Q: The target is a putative restriction endonuclease domain-containing protein from Burkholderiales.

Target sequence: MAVSLQKMTLADFLAWEAHQPERHECFRGKTFARVGGTARHNRVILNLASRIGDHLDGTGCQVFAQSMKVQVADGVLYPDVMVTCGKAQAGDEQIVTDPRLIVEVLFPSTRGYDKRDKFVAYRTLASLREYVLIDPAKRQVEVFTLVDAGAWLLTDQSTAGVLSLTSIDCQLSMESVFKGVESQAQ

Starting minibinder: MKRHRGFQVEISIDEGDGYKLNIYDFDNEKDYDIDADDDVDDIDDDVDEDDKEVLKEVVKQAKKHAKRFIAKGYKGLKILVNFEDIEV

Predicted starting complex, target first:
């Protein structure tokens, strides 16, 4: 949720956040506290991170869930699931600048925001090849795939049976993505 | 206060060679629907002159993208394009 009207530099934001009791995101000069997700939201994140992690094992790519910052041109965000294929993140690193794939898992208070504002922010990253929006209550899965400089193909995979993540050469059954998740609205 | 002048355009290409544009203006938090044969002057909306000038440039660039993708054979799909830092 957005609660701040105060403009800060990136460096000021990071210093300020280090002293807060909860994580915050910053984009377009605004600061938003991260709200907790539902069980449905967290279950999907775990299903994805676990299976993508298994797929990436032995490659030069790593998956992270929820706790790694991504620095974009005008902000700092915490993606639900993120894959980077650059230098290994094995120690005290807290910020990734080169995600290849980002997945955002929606819940009611974030649906409109994640679909527009966050994707615009993530699109500033030259490394990004694929962006996925999942609404677990609706069982809606939308995949945006970079097809040209600045242009993204939208594919609705909600009924496809398979989540295809071409940027990391990964396919997951929709059954596995939604394992342990009720299919009805809350 | 001024925010970044940014737009997101959703280009919906039909199974033929037709297309539509949905343009979201992040600064004004408004959507505009533009058919292939229309432009900003065909919008019956309360849009000030500076915003109209910017929106005209966005529509021009979006139509260029749409025509390029149609020429490449894209059909029955949606393409998103972002425009940032458009000057008036």
């Amino acid at each position: 949720m957005a609660v701040s009207l105060q403009k800060m530099t990136l460096a000021d934001f990071l210093a300020w956040e280090a002293h807060q009791p909860e994580r915050h995101e910053c984009f377009r000069g605004k600061t938003f506290a991260r709200v907790g997700g539902t069980a449905r939201h967290n279950r999907v994140i775990l299903n994805l991170a676990s299976r993508i992690g298994d797929h990436l094992d032995g490659t030069g790519c790593q998956v992270f869930a929820q706790s790694m910052k991504v620095q974009v041109a005008d902000g700092v965000l915490y993606p639900d699931v993120m894959v980077t294929c650059g230098k290994a993140q094995a120690g005290d690193e807290q910020i990734v600048t080169d995600p290849r794939l980002i997945v955002e898992v929606l819940f009611p208070s974030t649906r409109g925001y994640d679909k527009r504002d966050k994707f615009v922010a993530y699109r500033t990253l030259a490394s990004l090849r694929e962006y996925v929006l999942i609404d677990p209550a609706k069982r809606q899965v939308e995949v945006f795939t970079l097809v040209d400089a600045g242009a993204w193909l939208l594919t609705d995979q909600s009924t496809a049976g398979v989540l295809s993540l071409t940027s990391i050469d990964c396919q997951l059954s929709m059954e596995s993505v939604f394992k342990g998740v009720e299919s009805q609205a809350q | 206060m001024k925010r970044h002048r940014g737009f997101q355009v959703e280009i919906s290409i039909d199974e033929g060679d037709g297309y539509k544009l949905n343009i979201y203006d992040f600064d004004n938090e408004k959507d505009y629907d533009i058919d292939a044969d229309d432009d900003v002057d065909d919008i019956d909306d309360d849009v000030d002159e500076d915003d109209k000038e910017v929106l005209k440039e966005v529509v021009k660039q979006a139509k260029k993208h749409a025509k390029r993708f149609i020429a490449k054979g894209y059909k029955g799909l949606k393409i998103l394009v972002n425009f940032e830092d458009i000057e008036v």

A: Every structure and binding effect discussed here is a computed prediction, not a measurement.

Q: In the binder's fifth strand, Glu84 forms a salt bridge with target Arg28. What does E84L do?

A: Predicted binding is essentially unchanged, so the starting design remains the incumbent, the best so far. Leucine gives up the salt bridge and rests against target Val120, a nonpolar contact that may offset the loss.

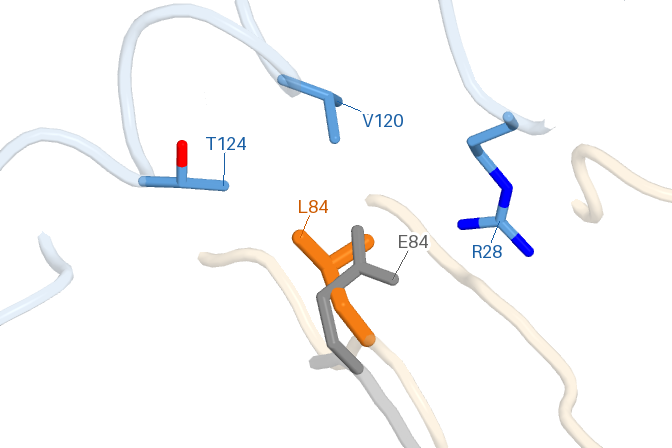
E84L, with the old side chain in gray, the new one in orange, and target Arg28, Val120 and Thr124 in blue. Here and below, any dashes link polar atoms that lie close in one sampled model; the text goes by what most predictions agree on, which may be fewer bonds.

Q: Arg68, in the binder's first helix, pairs with target Asp148. How does R68K fare?

A: The variant is about as likely to bind, by the model, and is not kept. Lysine only grazes Asp148. Binder Lys72 also pairs with that aspartate, which may cushion the change.

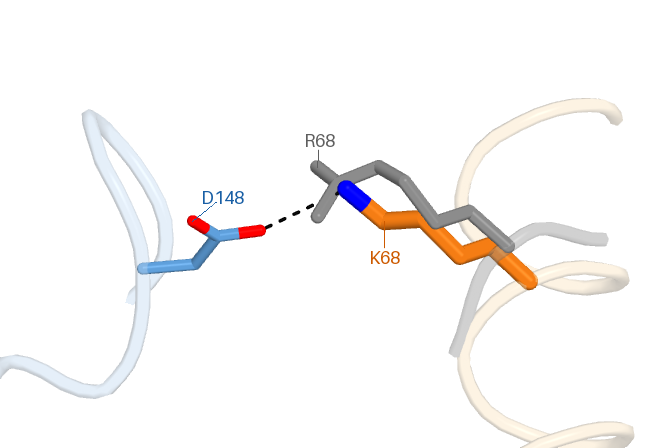
R68K beside target Asp148.

Q: What about I79K? This isoleucine in the binder's fifth strand lies against target Ala151 and Leu153.

A: Predicted binding is far weaker, and the binder cannot be placed on the target with confidence. A charged side chain probably fits poorly against this nonpolar patch, where it would have to shed water.

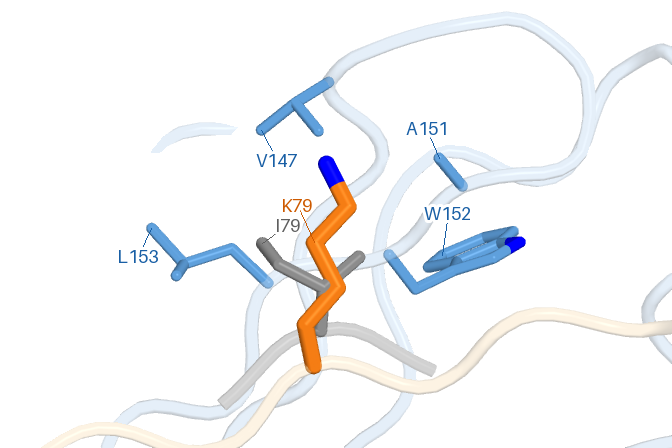
I79K with target Ala151, Trp152 and Leu153.

Q: Tyr24, in the binder's third strand, leans on Arg116 in a target helix. What happens with Y24Q?

A: Predicted binding is sharply reduced, and no reliable arrangement of the complex emerges. An aromatic ring offers arginine a broad, flat surface that glutamine presumably cannot replace.

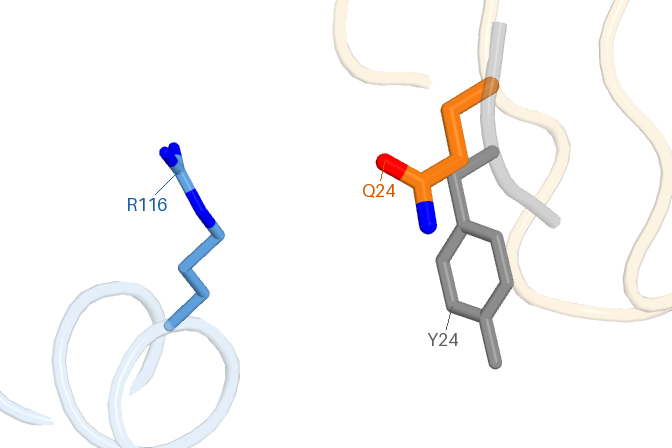
Y24Q near target Arg116.

Q: Leu80, in the binder's fifth strand, touches target Phe144 and Leu154, and its backbone hydrogen-bonds to that of target Trp152. What comes of L80V?

A: Predicted binding is improved, and this variant becomes the incumbent. Valine keeps the same partners and the backbone bond, so the contacts do not explain the gain. One possibility is that valine, whose beta-branched shape favors strands, steadies the segment that pairs with the target.

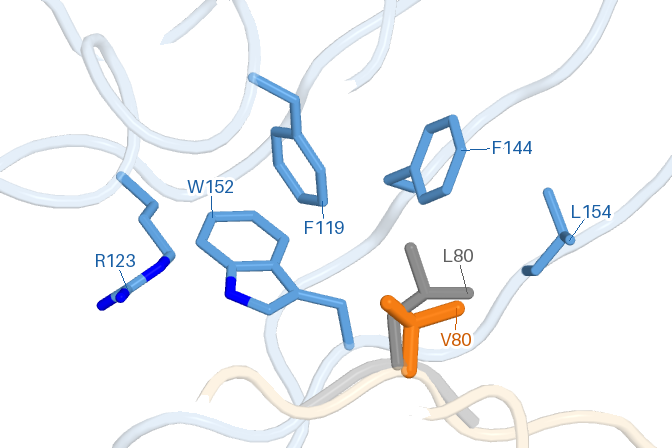
L80V among target Phe144, Trp152 and Leu154.

Q: From a binder loop, Phe26 nestles against target Arg116, Asp117 and Val120. How does F26N compare with the incumbent?

A: It is much less likely to bind, by the model. Asparagine makes no lasting contact with the target, and binder Val80 loses touch with target Leu154. A small polar group seems unable to cover the helix surface as the ring does.

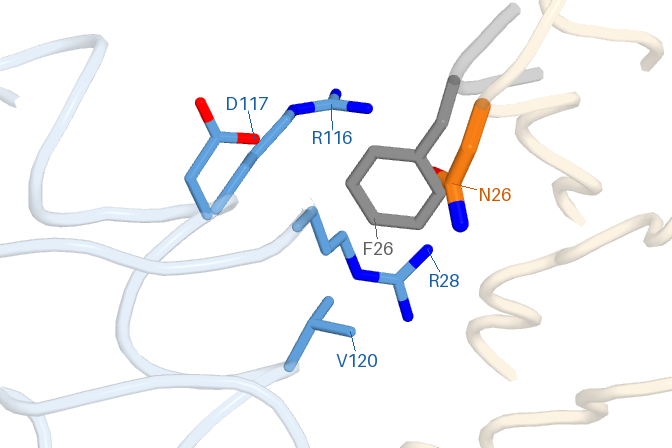
F26N with target Arg116, Asp117 and Val120.

Q: In the incumbent, binder Ile79 contacts target Leu153. What does I79V change?

A: Predicted binding stays about level, and isoleucine is retained. Valine only brushes target Ala151 and Trp152. Elsewhere, binder Gln8 gains a hydrogen bond to the backbone of target Lys115, and binder Glu10 forms a salt bridge with that lysine. Position 79 appears to tolerate a smaller nonpolar residue far better than a lysine.

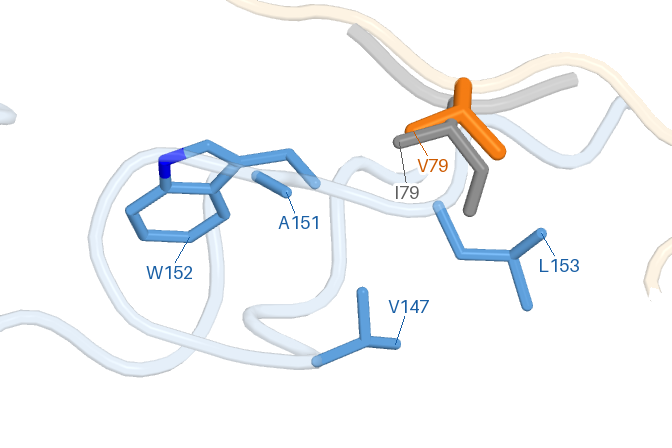
I79V beside target Ala151, Trp152 and Leu153.

Q: Asn82, in the binder's fifth strand, sits against target Arg123. What is the effect of N82E?

A: Predicted binding is weaker, even though glutamate forms a salt bridge with Arg123 and also touches target Val120. The contacts do not account for this. Perhaps partly burying the charge costs more than the pairing returns.

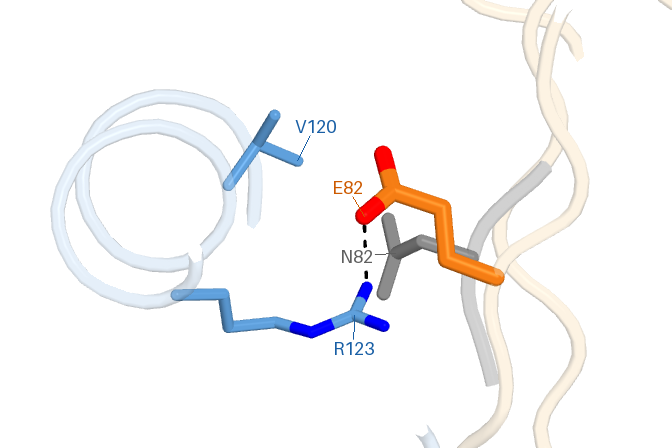
N82E with target Val120 and Arg123.

Q: Lys78, on the same binder strand, lies against target Leu154, and their backbones share a hydrogen bond. And K78M?

A: This edit greatly reduces predicted binding. Methionine loses the hold on Leu154 and only skims target Trp152 and Leu153, while binder Val80 and Val81 part from target Leu154 and Ala151, respectively. The strand pairing seems to loosen, though it is unclear why this side chain would disturb a backbone bond.

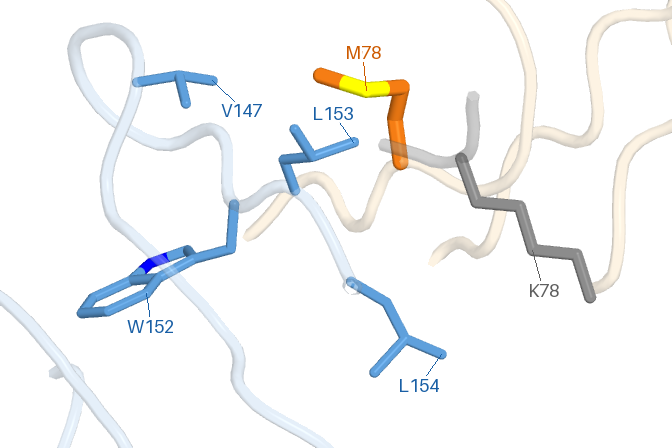
K78M alongside target Trp152, Leu153 and Leu154.

Q: Y24G removes the binder side chain that meets target Arg116. How does that variant do?

A: By the model, it is far less likely to bind, and its position on the target is uncertain. As with glutamine, the missing ring is the likely cause, and glycine may also make the strand too flexible.

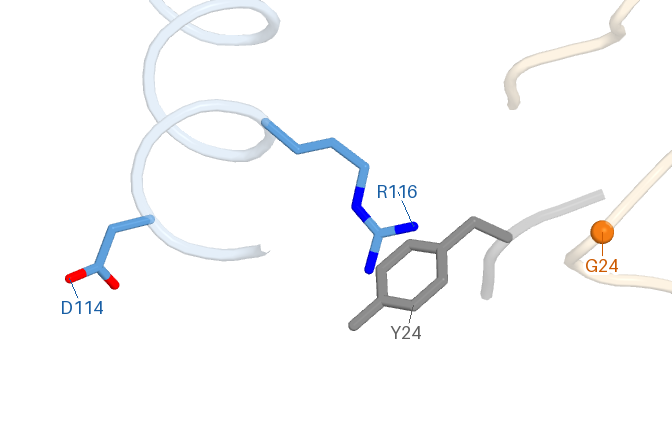
Y24G near target Asp114 and Arg116.

Q: Gly6, in the binder's second strand, has no consistent contact with the target. What does G6E do?

A: Predicted binding is stronger, so the incumbent now carries G6E/L80V. The glutamate forms a salt bridge with Arg28 in a target loop. The gain plausibly comes from adding a charge pair without sacrificing an existing side chain, and replacing glycine may also firm up the strand.

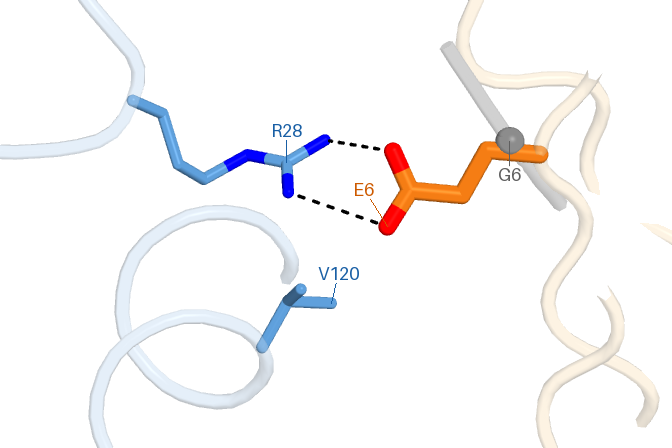
G6E with target Arg28 and Val120.

Q: Phe69, in the binder's first helix, covers target Val147, Asp148 and Ala151. What follows from F69L?

A: Predicted binding is much weaker. Leucine hardly reaches Asp148, and binder Arg68 loses its salt bridge there. Binder Gln8 gains a hydrogen bond to target Arg123, and binder Ile79 meets target Ala151 and Trp152, but these apparently do not compensate. The larger, flat ring probably seats the helix against the target.

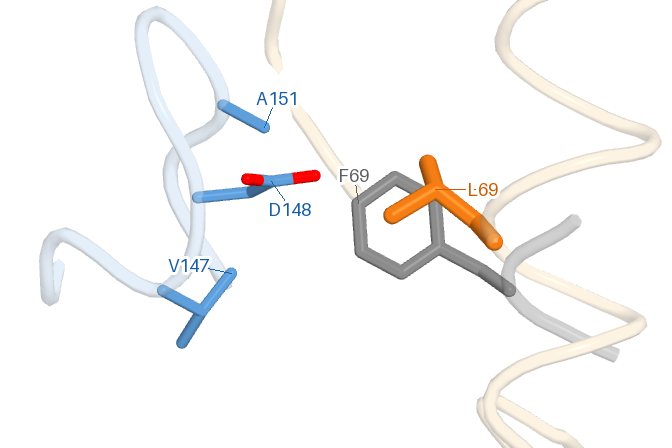
F69L beside target Val147, Asp148 and Ala151.

Q: F26Y adds a hydroxyl to the binder ring that touches target Arg116, Asp117 and Val120. What is the result?

A: Predicted binding is reduced, though the drop is smaller than with asparagine. Tyrosine keeps Arg116 and Val120 but loses Asp117, while binder Gln8 gains a hydrogen bond to target Arg123. The ring seems to preserve part of the fit, with the hydroxyl perhaps shifting it.

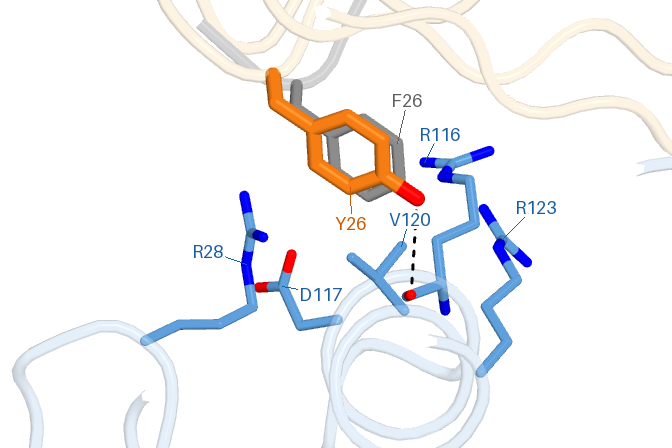
F26Y among target Arg116, Asp117 and Val120.

Q: With G6E in place, binder Ile79 still touches target Leu153. How does I79V fare in this setting?

A: It leaves predicted binding essentially unchanged, and the incumbent stands. Valine again makes only glancing contact with target Ala151 and Trp152, and binder Phe69 comes away from target Val147. Isoleucine's extra carbon seems to matter little in either setting.

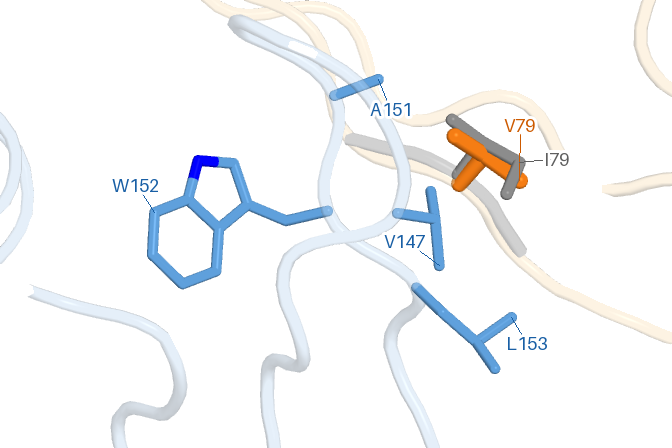
I79V with target Val147, Ala151, Trp152 and Leu153.

Q: Y24D puts a negative charge where the binder's tyrosine meets target Arg116. What happens?

A: Predicted binding is greatly reduced. Aspartate finds no stable partner, binder Phe26 loses target Asp117, and binder Val80 loses target Leu154, although a backbone hydrogen bond appears between binder Asn82 and target Gly150. Together with glutamine and glycine, this suggests that Arg116 is better served here by a broad ring than by a short acidic group.

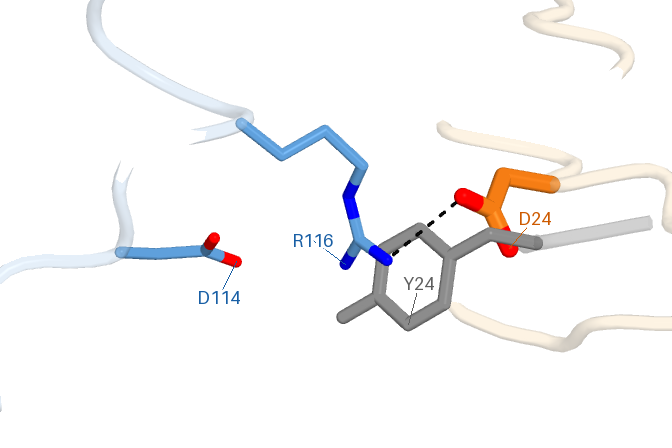
Y24D near target Asp114 and Arg116.

Q: Which design comes out best overall?

A: It is G6E/L80V, with far stronger predicted binding than the starting design and a confidently modelled interface.

Final sequence: MKRHREFQVEISIDEGDGYKLNIYDFDNEKDYDIDADDDVDDIDDDVDEDDKEVLKEVVKQAKKHAKRFIAKGYKGLKIVVNFEDIEV

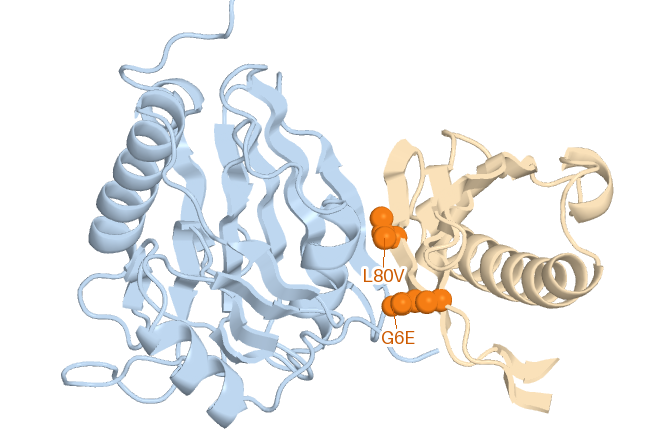
The final complex, with the target in pale blue, the binder in pale orange, and the G6E/L80V side chains as orange spheres.

Q: What does this target want from a binder?

A: The predictions favor a binder strand running along target Trp152 to Leu154, with backbone hydrogen bonds from binder positions 78 and 80. Lysine does much better than methionine at 78, and valine beats leucine at 80, beside target Phe144 and Leu154. Position 79 accepts isoleucine or valine.

They also favor aromatic rings on the binder: Tyr24 on target Arg116, Phe26 on target Arg116, Asp117 and Val120, and Phe69 on target Val147, Asp148 and Ala151.

The predicted value of a charge depends on its location. Glutamate at binder position 6, paired with target Arg28, helps, whereas the salt bridges from binder Glu84 and Arg68 each appear dispensable in the starting design. The predictions argue against replacing the rings with smaller side chains, adding a hydroxyl at 26, or placing lysine at 79 or glutamate at 82.